Researcher: What are we starting from, and how does it sit?

The target is an ASX DEUBAD domain-containing protein from Pleosporineae, possibly a single domain of it: MTLQPPFALFVLDKDITNEYLNNSLVRAYNGDYQSGWNLWVATDSYDDLPPPQQTHQPPPEATKPPLPADFSSPWVGKTVEDCAKWLQEMPVQEGVYAESVNRDYFTAMNEFSKEEDMVLVCRFQNKDNGNTRVDYFPQSTDEVQMQMWTNLGSKFDEQASNYRDARRFEDNKPDRSKFKSGGPY

The starting binder is a nanobody: EVQLQASGGGLVQAGGSLRLSCAASGSNIVAYSMAWYRQSPGKERELVAKSERRIITYADSVKGRFTISNDAAKNTVDLQMNSLKPEDTAVYYCNAKLQVITDTALDEVEVWGQGTQVTVSS

Backbone model:
Amino acid sequence: MTLQPPFALFVLDKDITNEYLNNSLVRAYNGDYQSGWNLWVATDSYDDLPPPQQTHQPPPEATKPPLPADFSSPWVGKTVEDCAKWLQEMPVQEGVYAESVNRDYFTAMNEFSKEEDMVLVCRFQNKDNGNTRVDYFPQSTDEVQMQMWTNLGSKFDEQASNYRDARRFEDNKPDRSKFKSGGPY
Amino acid sequence: EVQLQASGGGLVQAGGSLRLSCAASGSNIVAYSMAWYRQSPGKERELVAKSERRIITYADSVKGRFTISNDAAKNTVDLQMNSLKPEDTAVYYCNAKLQVITDTALDEVEVWGQGTQVTVSS
């Protein structure tokens, strides 16, 4: 049984309550075909990361709800590019089967998440000259762990491209390819 | 509180088909395990079909005839029953297992629906 490392979940919006976040972690758990808590609710300290995997067993456990009652996200008001940069700067964990969290793929809750019951799924892309680029698309909370477990790589790229193209220009809505923080389809 | 409602039962002749549906109360209830059980008079409730973490299991007596599936548009778990036999006559119950959270506790719960009668005549 091959394990995957957890994925960070960055809470970017002030209106995401701990109650909603706890419920979202439960929905993500219940919707996954594997038994495991695979989303790490991000703090701003690398000391808070889950331990790296030393072997391919057991499945990783990241944030198991309920969150501490006083949890407050340090990522409110930040962008997915800020989050990607922080993950890229995570100290390298040598000699492990898998690092504490995936460096390239992560998730975020933004201003659309509570209202639309969605999580933004994200992939870091390095640009020439060091500019951070992130590809993304929305996923429902009950599908996000399945998505991040099974549909990475070229499949992710296809989904991100479809999102970008699906609503490129419509009356009353902005071009999604230029949206700093992704919204629903 | 999660409540399940099974529907779609009825009277059908042997060889016929029925489709049962199980719906959860409230919107967008997500369970990691959904199952159908049945109970004939004087017998114990028995598993018919289960989808648990997307692994599907059938009782030997229904393999090849019954199919469990999710209908995401309706948020239901359905049981398609083909080639029905008189011995399939029973009350059919749906069942779900899920994690639930309160402010202070994470719990696993098992929920049962009220049954729906299936009667297969000779």
């Amino acid at each position: 049984m091959t394990l995957q490392p957890p994925f960070a979940l960055f809470v970017l919006d002030k209106d995401i309550t701990n109650e909603y976040l706890n419920n979202s972690l439960v929905r993500a758990y219940n919707g996954d075909y594997q038994s495991g808590w695979n989303l790490w609710v991000a703090t701003d300290s690398y000391d808070d990361l889950p331990p790296p995997q030393q072997t391919h067993q057991p499945p990783p456990e990241a944030t198991k709800p309920p969150l501490p009652a006083d949890f407050s996200s340090p990522w409110v008001g930040k962008t997915v590019e800020d989050c990607a940069k922080w993950l890229q700067e995570m100290p390298v964990q040598e000699g492990v089967y898998a690092e504490s969290v995936n460096r390239d793929y992560f998730t975020a809750m933004n201003e659309f998440s509570k209202e639309e019951d969605m999580v933004l799924v994200c992939r870091f892309q390095n640009k020439d000259n060091g500019n951070t680029r992130v590809d993304y698309f929305p996923q429902s909370t009950d599908e996000v762990q399945m998505q991040m477990w099974t549909n990475l790589g070229s499949k992710f790229d296809e989904q991100a491209s479809n999102y970008r193209d699906a609503r490129r220009f419509e009356d009353n809505k902005p071009d999604r390819s230029k949206f700093k923080s992704g919204g629903p389809y | 509180e999660v409540q399940l409602q099974a529907s779609g039962g009825g009277l059908v002749q042997a060889g016929g088909s029925l489709r049962l549906s199980c719906a959860a109360s409230g919107s967008n209830i997500v369970a990691y395990s959904m199952a159908w059980y049945r109970q004939s008079p004087g017998k114990e409730r028995e598993l018919v079909a289960k989808s648990e973490r997307r692994i599907i299991t059938y009782a030997d007596s229904v393999k090849g005839r019954f199919t469990i599936s999710n209908d995401a548009a309706k948020n239901t778990v359905d049981l398609q029953m083909n080639s029905l036999k008189p011995e399939d006559t029973a009350v059919y119950y749906c069942n779900a297992k899920l994690q639930v959270i309160t402010d202070t506790a994470l719990d696993e719960v098992e929920v049962w629906g009220q049954g729906t009668q299936v009667t297969v005549s000779s």

Modeller: All the structures and outcomes here are computed, and none has been checked by experiment. Numbering runs sequentially along each chain, with no antibody scheme.

In CDR1, Val30 and Tyr32 rest against target Asn30. In CDR2, Arg53 lies along target Tyr33, Gln34 and Ser35, while Arg54 forms a salt bridge with target Glu143. In CDR3, Gln99 meets target Tyr29, Ile101 nestles among target Asn22, Asn23, Val26, Pro65 and Pro66, and Leu106 covers target Trp37 and Lys64.

Researcher: What does Val30→Ala do to the binder?

Modeller: The mutant is neither a better nor a poorer predicted binder, so the start remains the incumbent. Valine contacts target Asn30 and Asp142, with a backbone hydrogen bond to Asn30; alanine only grazes target Gln34. The pose shifts, and new hydrogen bonds from binder Ala31 and Tyr32 to target Tyr33 and Gln34 may offset the losses.

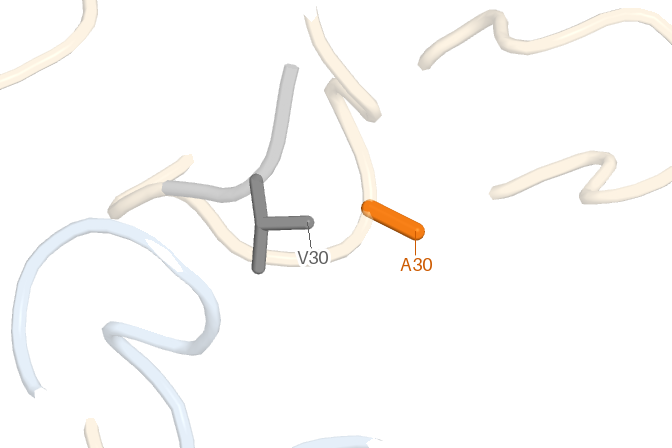
Val30→Ala, with the old binder overlaid on the new pose; close-ups show old side chains gray, new ones orange and target residues blue, though none is near enough here. Here and below, any dashes link polar atoms that lie close in one sampled model; some don't hold up in repeat predictions, and the text doesn't count them.

Researcher: And Ala31→Val, next door?

Modeller: That gives a much poorer predicted binder. Alanine just brushes target Asn30, and the mutant has no reliable pose. A branched side chain may crowd the loop.

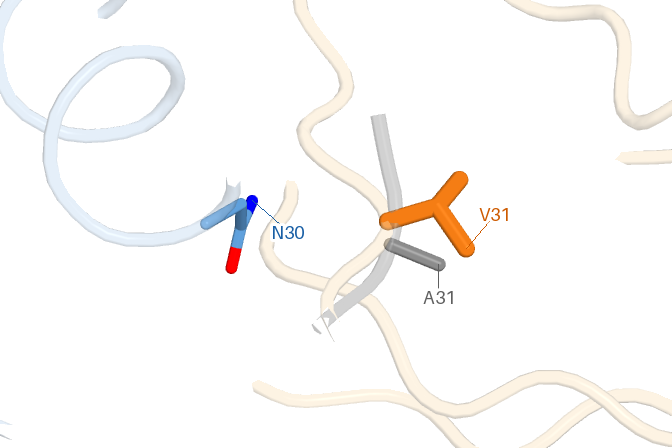
Ala31→Val overlaid on the earlier pose, beside target Asn30.

Researcher: What about Asp103→Tyr in CDR3?

Modeller: It is a poorer predicted binder, with an uncertain placement. The aspartate has no consistent contact with the target, so contacts don't explain the drop.

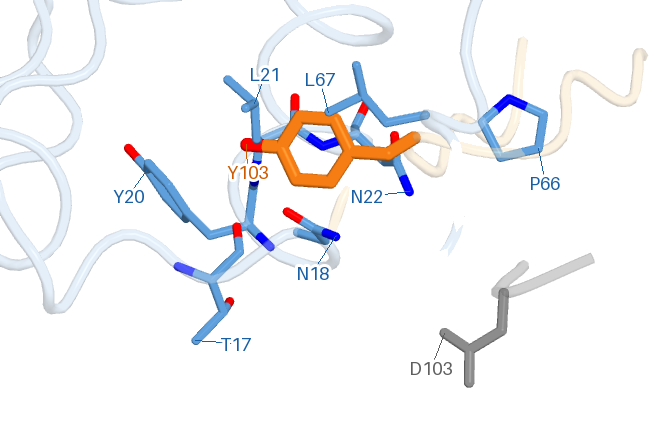
Asp103→Tyr overlaid on the earlier pose, near target Leu21, Asn22 and Pro66.

Researcher: How does Arg53→Gly fare?

Modeller: It is a better predicted binder and becomes the incumbent. Glycine gives up arginine's packing along target Tyr33 to Ser35 and its hydrogen bond to Gln34, which it now only skims. However, binder Tyr32 gains contact with target Tyr33, and the backbone of binder Glu52 hydrogen-bonds to Gln34. Binder Arg54 leaves Tyr33 and forms a salt bridge with target Asp32. A small, flexible residue probably lets its neighbours settle more favorably.

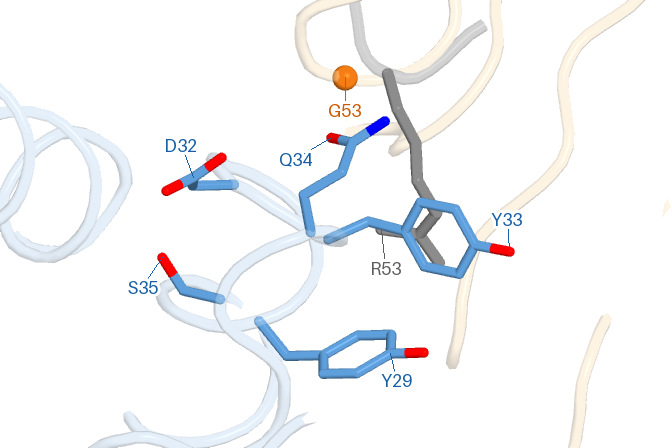
Arg53→Gly beside target Asp32, Tyr33, Gln34 and Ser35.

Researcher: Suppose we combine Leu98→Glu and Leu106→Tyr.

Modeller: The result is a far poorer predicted binder, with no dependable pose. Leu98 hardly reaches target Asn30, whereas Leu106 lies against target Trp37 and Lys64. Either the new charge or the bulkier ring could be responsible.

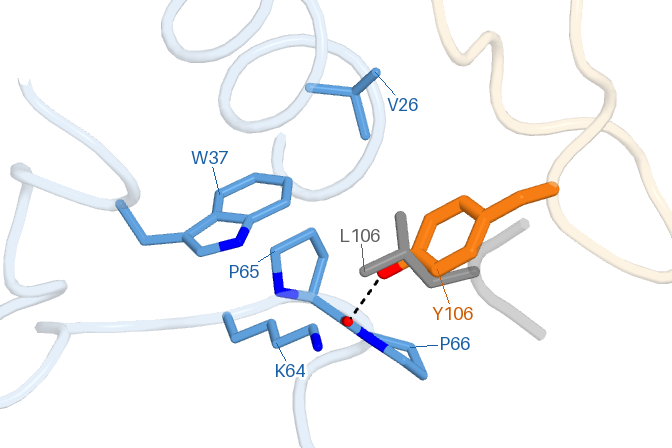
Leu106→Tyr near target Trp37, Lys64 and Pro65.

Researcher: And Val100→Phe with Ile101→Val?

Modeller: This mutant is a much poorer predicted binder and cannot be placed with confidence. Val100 only grazes target Val26, while Ile101 fills the patch between Val26 and the target prolines. Added bulk at one position or lost packing at the other might be the cause.

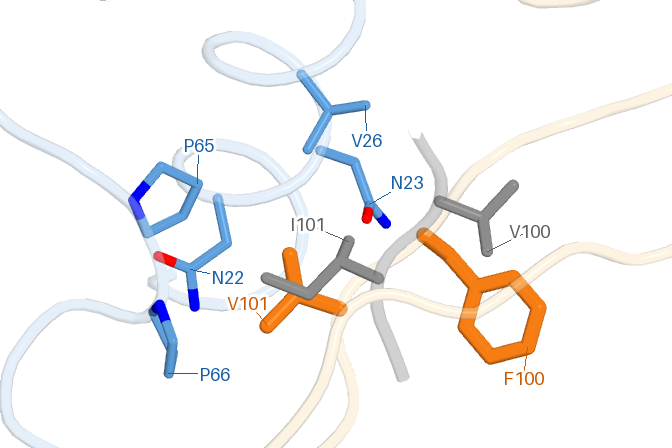
Val100→Phe and Ile101→Val near target Asn22, Val26, Pro65 and Pro66.

Researcher: What happens with Arg54→Gly?

Modeller: It makes a far poorer predicted binder. In the incumbent, this arginine pairs with target Asp32, hydrogen-bonds to Gln34 and Ser35, and leans on Met146 and Trp149. Glycine holds no lasting contact, and binder Glu52 loses its bond to Gln34. Arginine's reach and charge appear to anchor CDR2.

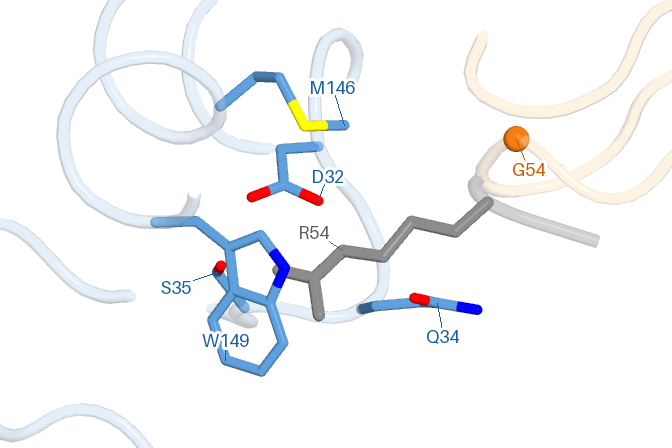
Arg54→Gly near target Asp32, Ser35, Met146 and Trp149.

Researcher: And Glu52→Arg?

Modeller: A much poorer predicted binder results, and its pose is unresolved. Glutamate sits against target Tyr33 and bonds to Gln34 through its backbone. Arginine could make that bond too, so its length or reversed charge is the likelier problem.

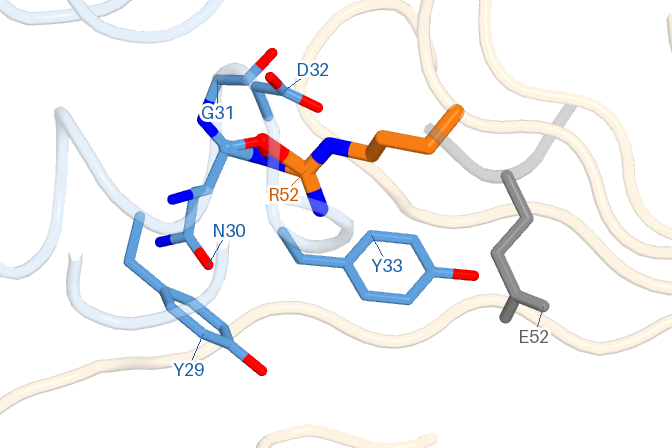
Glu52→Arg near target Asn30, Asp32 and Tyr33.

Researcher: How about Leu106→Asn?

Modeller: The mutant is a far poorer predicted binder, lacking a trustworthy pose. Leucine offers a nonpolar surface to target Trp37 and Lys64, which a polar amide probably cannot replace.

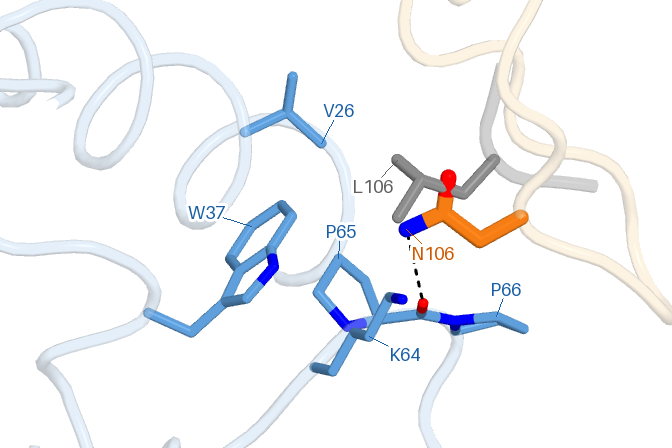
Leu106→Asn near target Trp37, Lys64 and Pro65.

Researcher: What of Leu98→Phe together with Gln99→Asn?

Modeller: They yield a much poorer predicted binder with no clear placement. Gln99 rests on target Tyr29 and Trp37, and its backbone bonds to Asn30. Asparagine may suit those rings badly, or phenylalanine may crowd the loop; the pair doesn't tell us which.

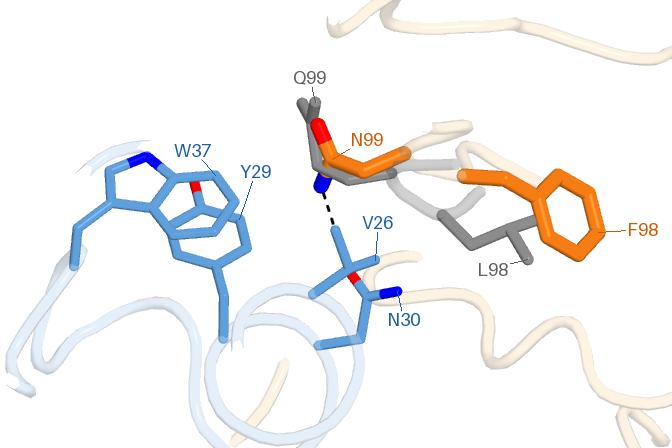
Leu98→Phe and Gln99→Asn near target Tyr29, Asn30 and Trp37.

Researcher: Back in CDR1, what does Tyr32→Leu do?

Modeller: It leaves a far poorer predicted binder, without a convincing pose. Tyrosine lies against target Asn30 and Tyr33, and leucine presumably cannot match its broad, flat ring.

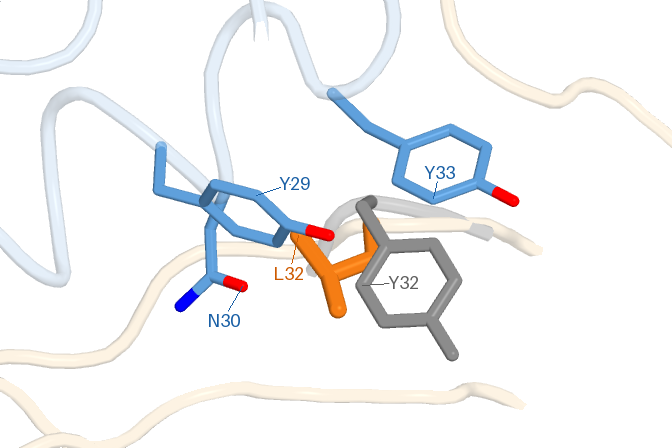
Tyr32→Leu overlaid on the earlier pose, near target Tyr29, Asn30 and Tyr33.

Researcher: And Leu98→Ala alone?

Modeller: That is a much poorer predicted binder, with no reliable pose. Leucine's faint contact with target Asn30 hardly explains it. It may instead support the shape of CDR3.

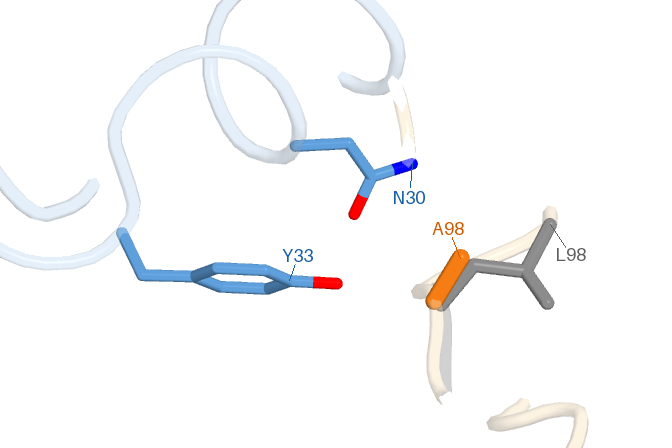
Leu98→Ala near target Asn30 and Tyr33.

Researcher: What about Tyr32→Asn plus Ile101→Asp?

Modeller: Together they make a far poorer predicted binder whose position is uncertain. One change removes the ring beside target Tyr33, and the other puts a charge where isoleucine meets target Val26 and the prolines. Either could be costly.

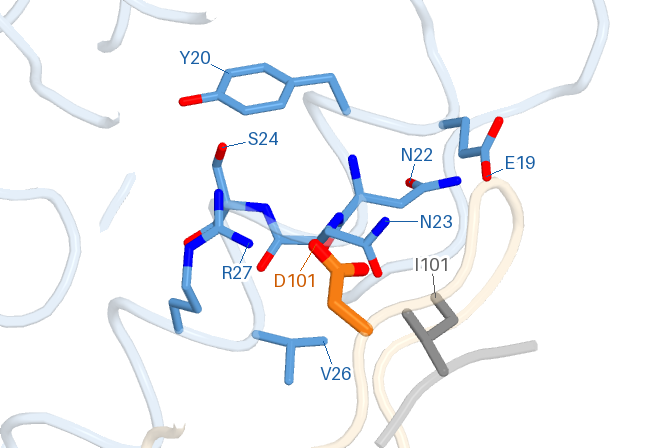
Ile101→Asp overlaid on the earlier pose, near target Asn22, Asn23 and Val26.

Researcher: And Gln99→Val with Thr104→Asp?

Modeller: This mutant is a better predicted binder and takes over as incumbent. Valine keeps glutamine's contacts with target Tyr29 and Trp37 and the backbone bond to Asn30. Aspartate settles against target Pro66, which threonine only brushed, and binder Leu106 now also reaches Pro65. A compact nonpolar residue plausibly suits the aromatic rings, but neither change can be credited separately.

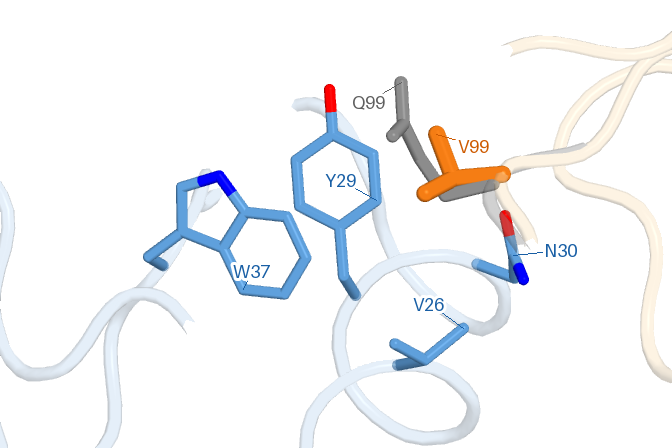
Gln99→Val near target Val26, Tyr29, Asn30 and Trp37.

Researcher: How do Glu52→Leu and Ile101→Asn fare?

Modeller: The pair gives a much poorer predicted binder, with no settled pose. Glu52, against target Tyr33, loses its charge, while Ile101, against target Val26 and the prolines, turns polar. Their effects can't be separated.

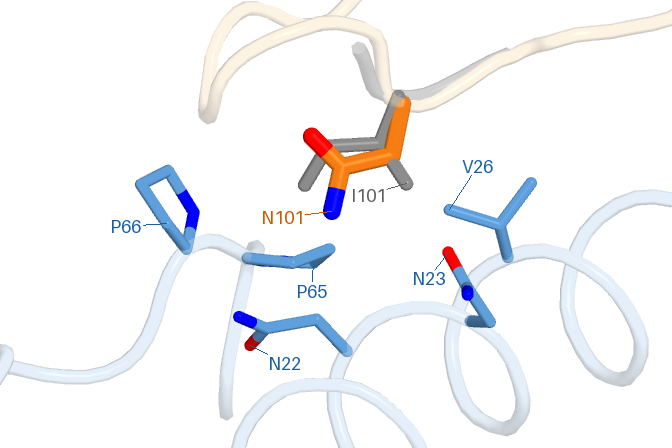
Ile101→Asn near target Asn22, Val26, Pro65 and Pro66.

Researcher: What about Asn28→Gly with Arg54→Ser?

Modeller: It is a far poorer predicted binder and can't be positioned reliably. Asn28 only skims target Arg27 and Asp117. Serine cannot reproduce arginine's salt bridge to target Asp32, a likely cause given the result with glycine at 54.

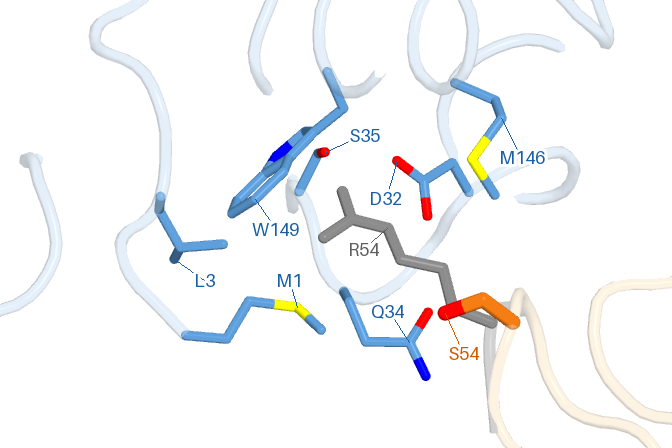
Arg54→Ser overlaid on the earlier pose, near target Asp32, Met146 and Trp149.

Researcher: And Arg54→Met with Leu98→Asn?

Modeller: They produce a much poorer predicted binder, its pose in doubt. Methionine is long but has no charge for target Asp32, and asparagine replaces the leucine beside target Asn30. Both positions have proved sensitive alone, so either may matter.

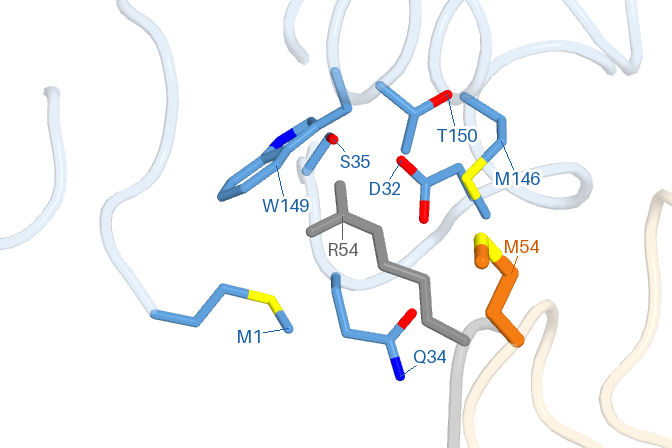
Arg54→Met overlaid on the earlier pose, near target Asp32, Met146 and Trp149.

Researcher: What does Gly53→Tyr with Leu98→Gln give?

Modeller: A far poorer predicted binder, with no credible pose. Glycine lightly touches target Tyr33 and Gln34, where a ring might crowd CDR2, but losing Leu98 could account for the result by itself.

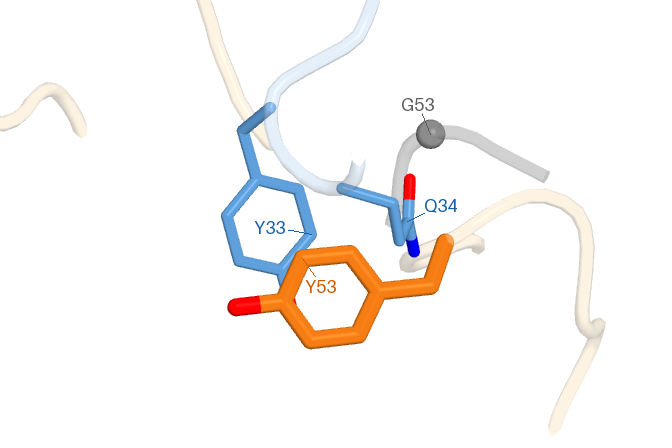
Gly53→Tyr overlaid on the earlier pose, beside target Tyr33 and Gln34.

Researcher: Which design comes out best?

Modeller: The incumbent, carrying Arg53→Gly, Gln99→Val and Thr104→Asp. It is a far better predicted binder than the start, although confidence in its interface is only moderate.

Its sequence is: EVQLQASGGGLVQAGGSLRLSCAASGSNIVAYSMAWYRQSPGKERELVAKSEGRIITYADSVKGRFTISNDAAKNTVDLQMNSLKPEDTAVYYCNAKLVVITDDALDEVEVWGQGTQVTVSS

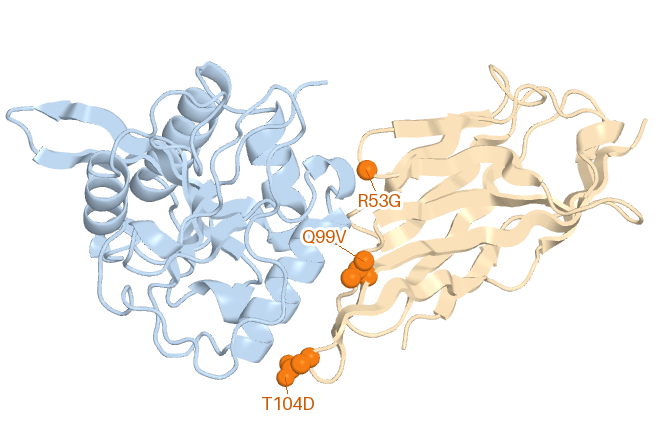
The final complex, with the target pale blue, the binder pale orange and side chains that differ from the start as orange spheres.

Researcher: So what does this target want from a binder?

Modeller: The predictions favor an aromatic residue at binder position 32, against target Asn30 and Tyr33, with a small neighbour at 31. In CDR2 they favor glutamate at 52, glycine at 53 and arginine at 54, reaching target Asp32, Met146 and Trp149.

In CDR3 they favor nonpolar side chains: Val99 on target Tyr29 and Trp37, Ile101 on target Val26, Pro65 and Pro66, and Leu106 on target Trp37 and Lys64. Binder Asp104 adds contact with Pro66. The evidence for 99, 101 and 104 comes only from paired changes.

The predictions argue against stripping the side chain from Arg54, reversing the charge at 52 or putting a small polar residue at 106. They also warn against treating residues with little target contact as free to change: Ala31, Leu98 and Asp103 each fare better than the single substitution made there.